# Tuning a minibinder against a Parcubacteria nucleotidyltransferase domain protein

The target is a polymerase beta nucleotidyltransferase domain-containing protein from the Parcubacteria group.

Target sequence: MDNMNILLSTDDIALRLKPLMERYGVQYAGVFGSQARGEAKPTSDIDLLVRFTATKSLLELVAIENAMSETVGRKVDLVTERSLHPYLKQNVLRDLKVVYDRS

Starting minibinder sequence: MSEYELALQFLSKNFPELLDDDITEDEVEEATKEIVEKQYPGVYTDEQIDEIIWMAIFVIAVELKKKLQ

Predicted starting complex, target first:
């Protein structure tokens, strides 16, 4: 059955992305937006907040975003705390559903 | 010209290394603050400067994505 026709759960997203989280040195990551609120549609983008263990260049972030999108089969919008719109930070952090935590 | 295209034109003129392979979010933030403070001293609030920084990071990330194809 094609993933394009099935809503991905947060647990499915976590499972698919775990190898990339480890490969790229992710400290923690969580979904927010429609996925976190249970409002996602099968075609919805996946909003992912990521904190890395070491500084990444913008080019590296774009490449990681592309790799995550390919692995999940859906567009992943990867943001860091720095690239998250300043008016949204508190709401995003409050509603975040963690999908990876290195601790 | 769209807001995005105007932002890109401004950044390209004032920040010629914006598409360097090793540019970081911190470097974009620092460069954007420096440009705004030098060219528009006292014009923008801290909140507006944060929004300008966010837009700069967004524009540069979009342009870098085009380079990766």
């Amino acid at each position: 059955m094609d993933n394009m026709n099935i809503l991905l759960s947060t647990d499915d997203i976590a499972l698919r992305l775990k190898p990339l989280m480890e490969r790229y040195g992710v400290q923690y990551a969580g979904v927010f937006g429609s996925q976190a609120r249970g409002e996602a549609k099968p075609t919805s983008d996946i909003d992912l907040l990521v904190r890395f263990t070491a500084t990444k260049s913008l080019l590296e972030l774009v490449a990681i975003e592309n790799a995550m999108s390919e692995t999940v089969g859906r567009k992943v919008d990867l943001v860091t705390e720095r690239s998250l719109h300043p008016y949204l930070k508190q709401n995003v952090l409050r509603d975040l559903k963690v999908v990876y935590d290195r601790s | 010209m769209s807001e995005y295209e105007l932002a890109l034109q401004f950044l390209s003129k004032n920040f010629p290394e914006l598409l360097d392979d090793d540019i970081t979010e911190d470097e974009v933030e620092e460069a954007t603050k420096e440009i705004v403070e030098k060219q528009y001293p006292g014009v923008y609030t801290d909140e507006q400067i944060d929004e300008i920084i966010w837009m700069a990071i967004f524009v540069i990330a979009v342009e870098l994505k085009k380079k990766l194809q």

All structures and binding effects described here come from computation, and none has been measured.

## Design 1: E25Q/L64K

Predicted affinity falls sharply after E25Q/L64K, relative to the starting binder, which serves as the reference until a design improves on it. In the reference, binder E25 hydrogen-bonds to target T80 and lies against L58, L61 and R82, while binder L64 rests on target L58 and L59. The variant cannot be placed reliably. Removing an acid near an arginine and putting a charge against two leucines could both be costly, and neither substitution is kept.

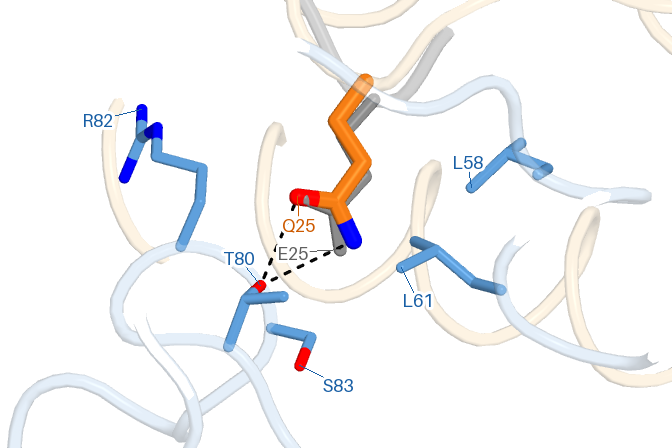
E25Q near target L58, L61, T80, R82 and S83, with the old side chain in gray, the new one in orange and target residues in blue. Here and below, any dashes link polar atoms that lie close in one sampled model; the discussion ignores those that don't recur across predictions.

## Design 2: D26E/D50E

Compared with the reference, the binder carrying D26E/D50E shows essentially no change in predicted affinity. Each acid grows by a methylene group. Binder E26 keeps the salt bridge to target R82 and adds some packing against it, and binder E50 touches target P86 as the aspartate did. The same interactions survive, so the extra length seems to matter little. The reference stands.

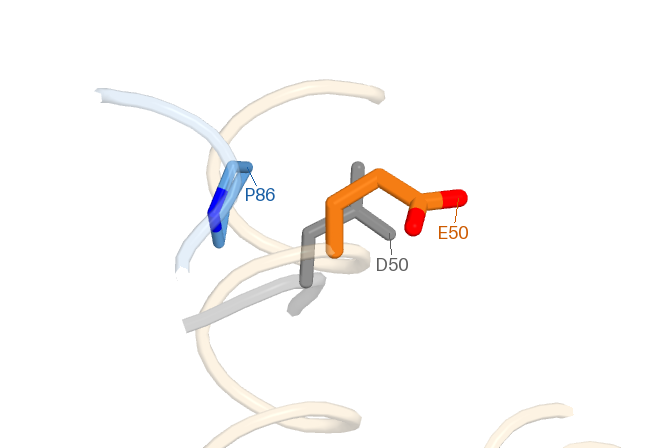
D50E beside target P86.

## Design 3: E51L/K65E

Introducing E51L/K65E is predicted to raise binding. In the binder's third helix, E51 contacts target H85 and Y87 and hydrogen-bonds to the latter, whereas L51 lies against target P86, a suitable nonpolar partner. Binder position 65 still touches target V62, but trades its salt bridge with the target's own E65 for a close approach of like charges.

That trade looks unfavorable, so the leucine is the more plausible source of the gain, though the pair cannot be separated here. Both substitutions enter the new reference.

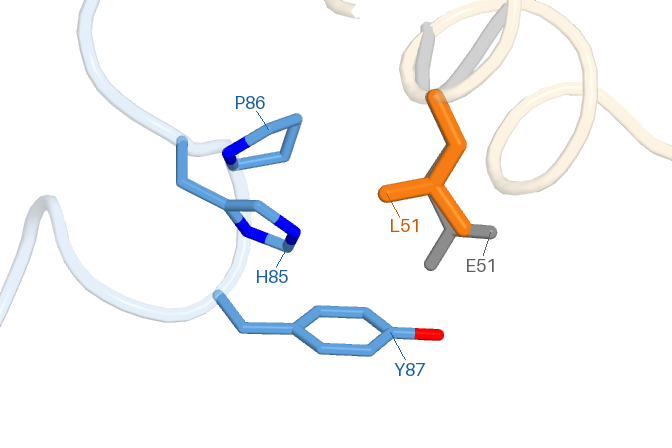
E51L with target H85, P86 and Y87.

## Design 4: I23L/T24N/E65L

The computed outcome of I23L/T24N/E65L is a large loss of binding. In the reference, binder loop residue I23 meets target L58 through both its side chain and a backbone hydrogen bond, T24 rests on target T55, and binder E65 touches target V62. Replacing two β-branched residues may disturb the loop, but without a trustworthy model of the complex the cause stays open. All three substitutions are dropped.

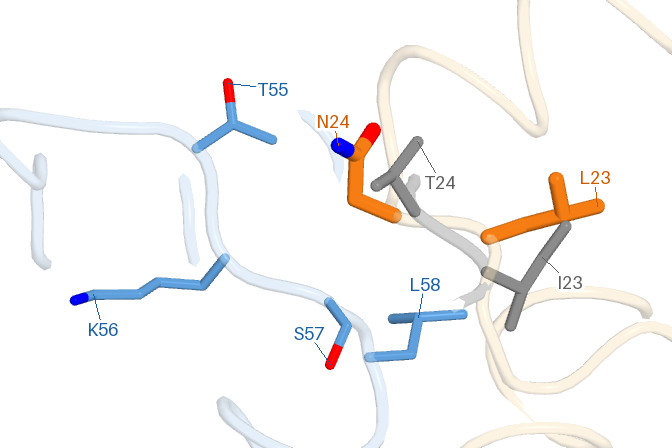
T24N and I23L near target T55, K56, S57 and L58, with the variant laid onto the earlier design's pose.

## Design 5: E29K/E47K/L51F

Modelled affinity is greatly reduced after E29K/E47K/L51F, and no dependable binding arrangement emerges. In the reference, binder E29, in the second helix, forms a salt bridge with target R82, binder E47 touches and hydrogen-bonds to target Y87, and L51 sits against target P86. A lysine at 29 could repel the arginine, one at 47 cannot accept a hydrogen bond, and phenylalanine needs more room than leucine. Any of these might contribute, and the reference is retained.

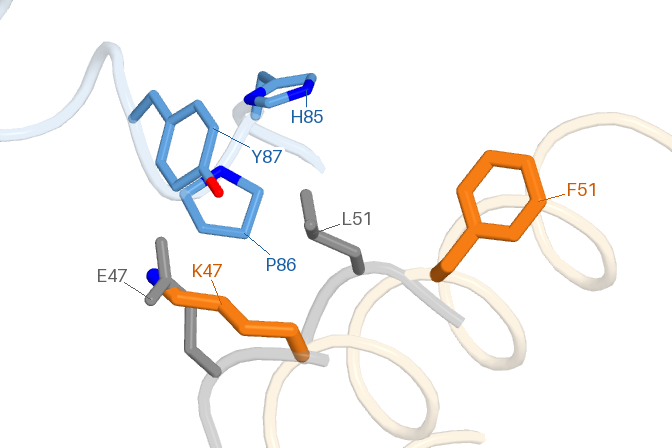
L51F and E47K near target H85, P86 and Y87, with the variant superposed on the earlier design's pose.

## Design 6: D22Y/T24S/D26N

Against the reference, the binder with D22Y/T24S/D26N shows a steep drop in predicted affinity. Binder D22 only grazes target S57 in the reference, while T24 contacts target T55 and D26 pairs with target R82. Asparagine lacks the charge for that salt bridge, serine lacks threonine's methyl group, and tyrosine adds bulk to the loop. The variant's position on the target is too uncertain to tell these effects apart, and it is set aside.

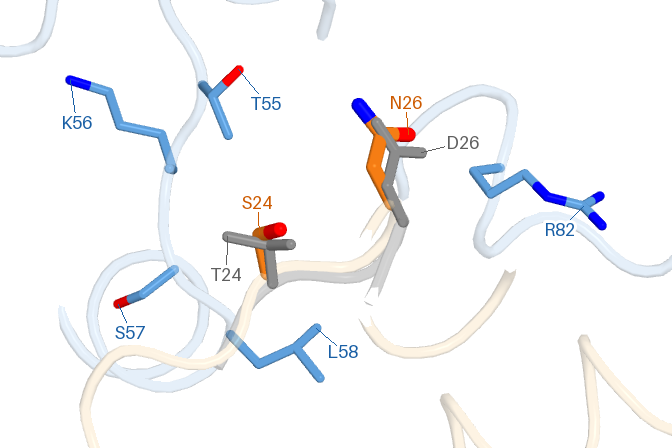
T24S and D26N with target T55, K56, S57, L58 and R82.

## Design 7: F58E

Introducing F58E is expected to leave binding about where it is. Binder F58, in the third helix, has no consistent contact with the target, and the glutamate merely brushes target S83. Elsewhere, binder D21 loses its backbone hydrogen bond to target S57. Position 58 seems peripheral enough to tolerate very different chemistry, and the reference keeps its phenylalanine.

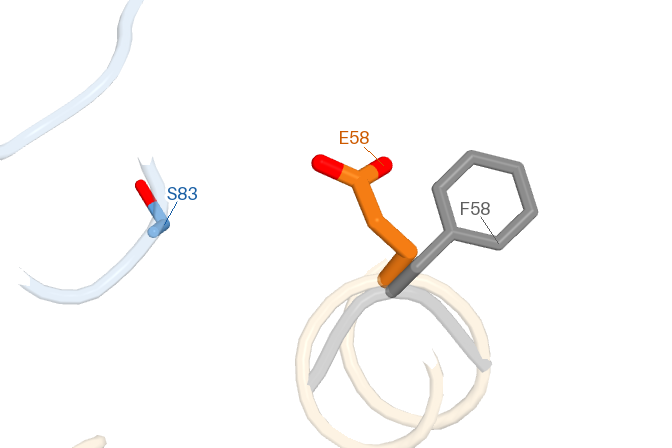
F58E beside target S83.

## Design 8: I23T

The predicted result of I23T is weaker engagement of the target. Binder T23 preserves the backbone-to-backbone hydrogen bond with target L58 but loses the packing that isoleucine provides against that residue. Threonine is also β-branched, yet smaller and more polar, so reduced nonpolar contact is the likely cost. I23 stays.

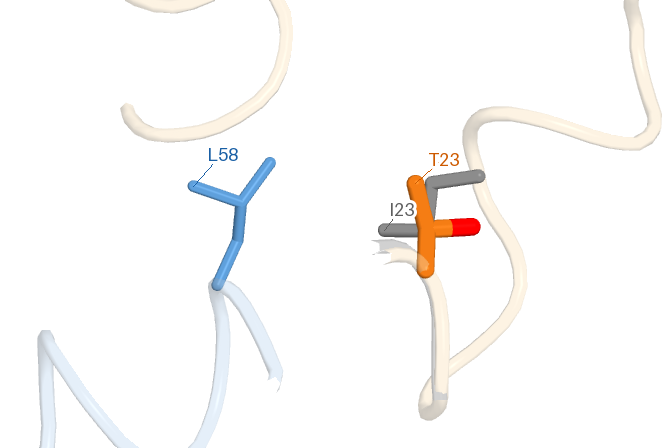
I23T next to target L58.

## Design 9: E47D/L64F

Computed affinity after E47D/L64F is much lower, and the complex has no reliable geometry. A shorter acid at binder position 47 may not reach target Y87, to which E47 hydrogen-bonds. At binder position 64, a rigid ring must fit where leucine meets target L58 and L59. This design alone cannot show which matters, and the reference is unchanged.

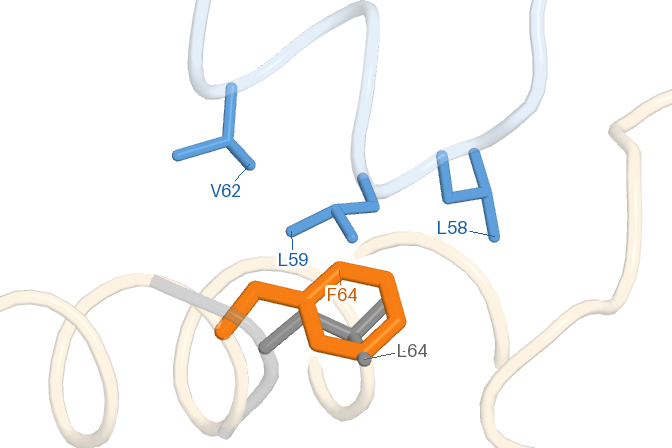
L64F with target L58, L59 and V62.

## Design 10: A61F/L64F

Relative to the reference, the binder carrying A61F/L64F shows about the same predicted affinity. Binder A61 scarcely reaches target V62, whereas F61 spreads across target L61, V62 and E65. Binder F64 keeps the contacts with target L58 and L59. In the loop, binder D21 loses its interactions with target S57 and L59, and D22 engages them instead.

The added surface brings no net gain, and the pair is not adopted. Still, F64 evidently can fit, which casts suspicion on E47D in design 9, although F61 could be compensating here.

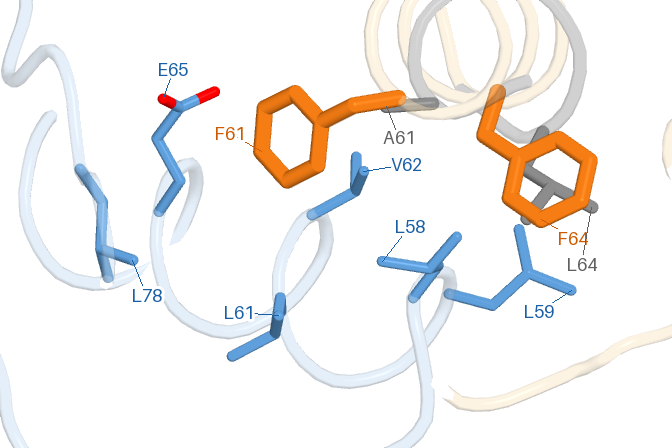
A61F and L64F among target L58, L59, L61, V62, E65 and L78.

## Design 11: L51S

Introducing L51S is predicted to lower binding. Binder L51 lies against target P86, while serine gives up that contact and makes only a glancing one with target H85. A small polar side chain is probably a poor substitute for leucine beside the proline ring. This supports a useful role for L51 in design 3, and the leucine remains.

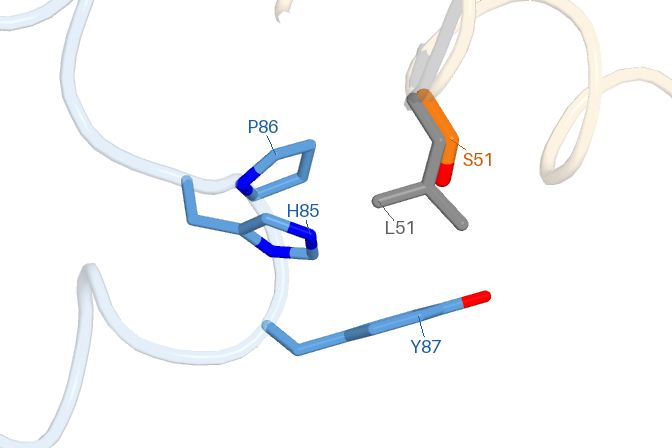
L51S near target H85, P86 and Y87.

## Design 12: I23T/A61F

The modelled outcome of I23T/A61F is no appreciable change in binding. As in design 8, binder T23 holds target L58 only by the backbone hydrogen bond, and as in design 10, binder F61 covers target L61, V62 and E65. Since I23T alone is predicted to weaken binding, A61F appears to make up the deficit, presumably through its added contact. Breaking even does not displace the reference.

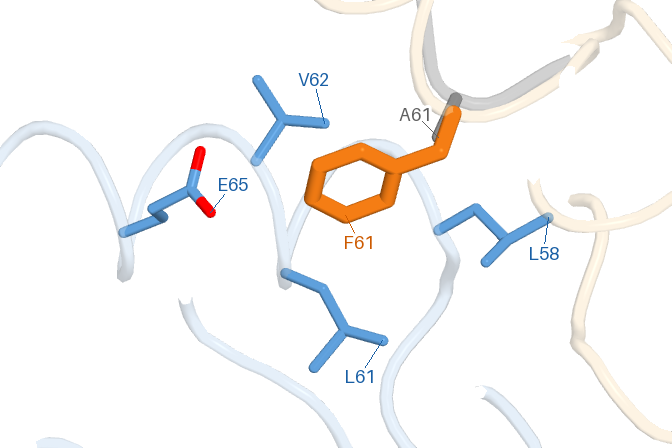
A61F with target L58, L61, V62 and E65.

## Design 13: I57S/E65Q

Predicted affinity declines steeply after I57S/E65Q, with no credible placement of the binder. In the reference, binder I57 is only in marginal contact with target L58, R82 and S83, and binder E65 touches target V62. Glutamine should, if anything, ease the repulsion from target E65, so these contacts do not explain the loss. Perhaps I57 supports the binder's own fold. Neither substitution goes forward.

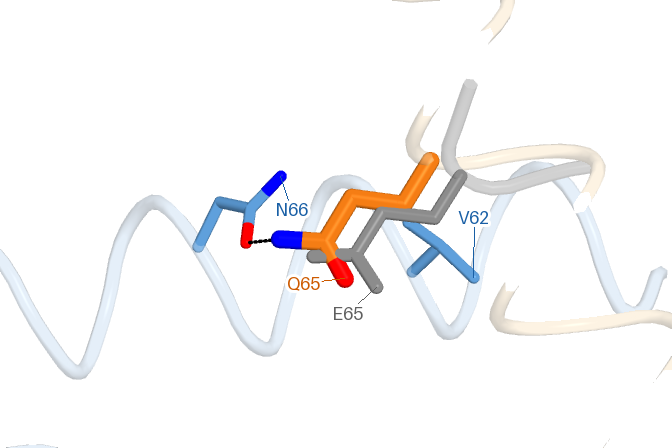
E65Q near target V62 and N66.

## Design 14: V28A/D50N/L64Q

In comparison with the reference, the binder with V28A/D50N/L64Q shows a large loss of computed affinity. Binder V28 lightly touches target L58 in the reference, D50 rests against target P86, and L64 contacts target L58 and L59. The variant's binding mode is unresolved. As in design 1, a polar residue replaces L64, which suggests that the target leucines need a nonpolar partner there, but both designs carry other substitutions. This one is also discarded.

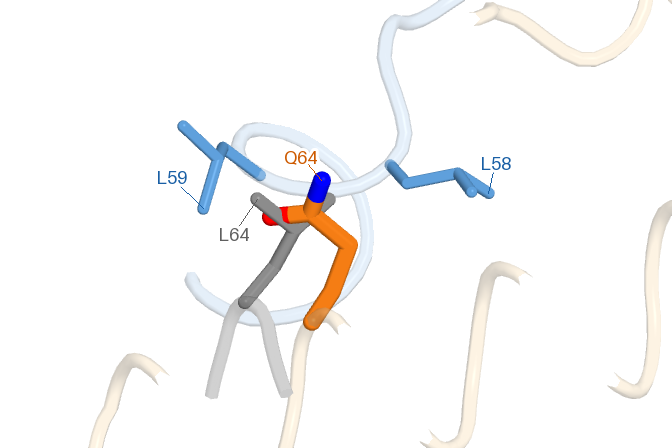
L64Q beside target L58 and L59.

## Design 15: E29Q/A61K/L64F

Introducing E29Q/A61K/L64F is expected to strengthen binding. Binder Q29 still lies against target R82, with a hydrogen bond replacing the salt bridge. Binder K61 runs along target L58 and V62 and hydrogen-bonds to the backbone of target L78. Binder F64 contacts target V62 as well as L58 and L59, while binder D21 loses its backbone hydrogen bond to target S57.

Lysine plausibly suits this site because its hydrocarbon stem can cover nonpolar residues while its amine reaches a backbone carbonyl. No single substitution can be credited, and all three pass into the new reference.

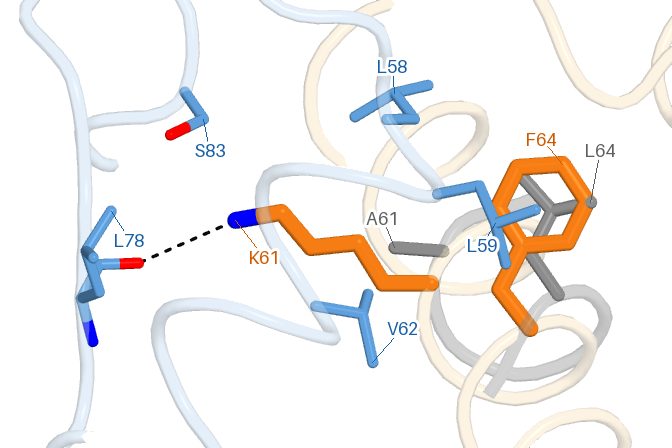
L64F and A61K with target L58, L59, V62, L78 and S83.

## Design 16: Q29E

The predicted outcome of Q29E is a further improvement in binding. Restoring the binder's original glutamate replaces the neutral hydrogen bond and packing against target R82 with a salt bridge. The charge pairing probably accounts for the gain, which comes even though binder D21 loses contact with target L59, and binder L51 with target P86 and Y87. By inference, design 15 owes its advance to A61K and L64F, singly or together. This design becomes the reference.

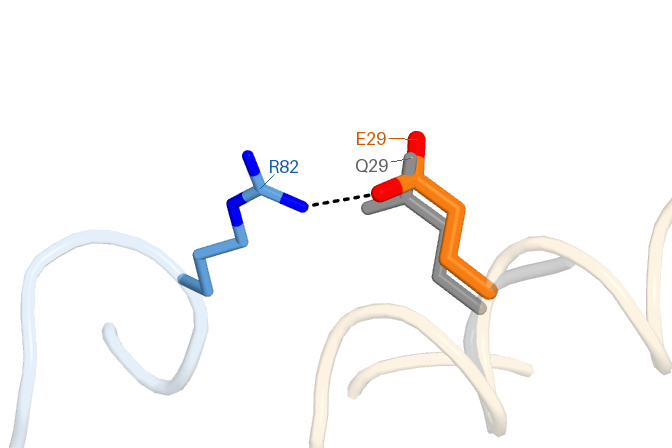
Q29E facing target R82.

## Design 17: I23F/D26Y/W54T

Modelled affinity is far lower after I23F/D26Y/W54T. Binder F23 keeps the backbone hydrogen bond to target L58, but Y26 lies against target T55 and forfeits the salt bridge with target R82. Binder W54 hydrogen-bonds to the backbone of target S83 and covers L84, H85 and P86, whereas the much smaller T54 touches only P86.

Binder E25, F64 and L68 also lose contact with target L58, V62 and A63, respectively, although binder D22 gains interactions with target S57 and L59. The missing salt bridge and indole ring are both likely contributors, and the reference is kept.

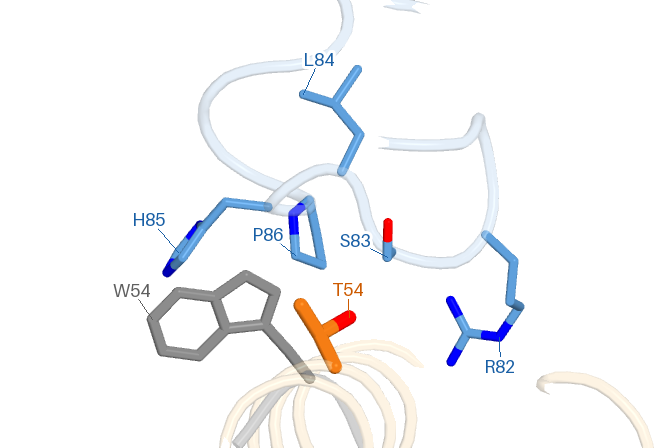
W54T with target R82, S83, L84, H85 and P86.

## What the target wants from a binder

The best binder overall is design 16, which differs from the start by E51L/A61K/L64F/K65E. It is predicted to bind far better than the starting sequence, and its interface is modelled with confidence.

Final sequence: MSEYELALQFLSKNFPELLDDDITEDEVEEATKEIVEKQYPGVYTDEQIDLIIWMAIFVIKVEFEKKLQ

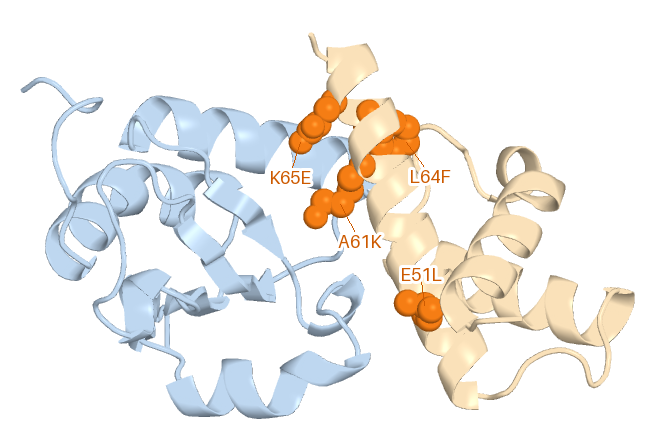
The whole final complex, with the target in pale blue, the binder in pale orange and the side chains that differ from the start as orange spheres.

The predictions favor nonpolar cover for target L58, L59, V62 and A63, supplied by binder I60, F64, L68 and the stem of K61, whose amine also reaches the backbone of target L78. In the binder's loop, they favor isoleucine over threonine at 23, with its backbone bonded to target L58 and the neighboring T24 against target T55.

Around target R82, they favor acids. Binder position 26 accepts aspartate or glutamate, glutamate outperforms glutamine at 29, and E25 lies against the arginine while hydrogen-bonding to target T80 and S83. Along target S83 to P86, the favored arrangement has binder W54 spanning the segment and D50 beside the proline. Leucine is preferred to serine at binder position 51, although its direct contact does not persist in the final model. Binder E65 is tolerated near target E65, with no evidence that it helps.

The predictions argue against polar residues at binder position 64, removing the acids facing target R82, shrinking W54 or I57, and replacing E47. Apart from the charge at 29, these warnings rest on designs with several substitutions, so they are less certain than the single-substitution comparisons at 23, 29 and 51.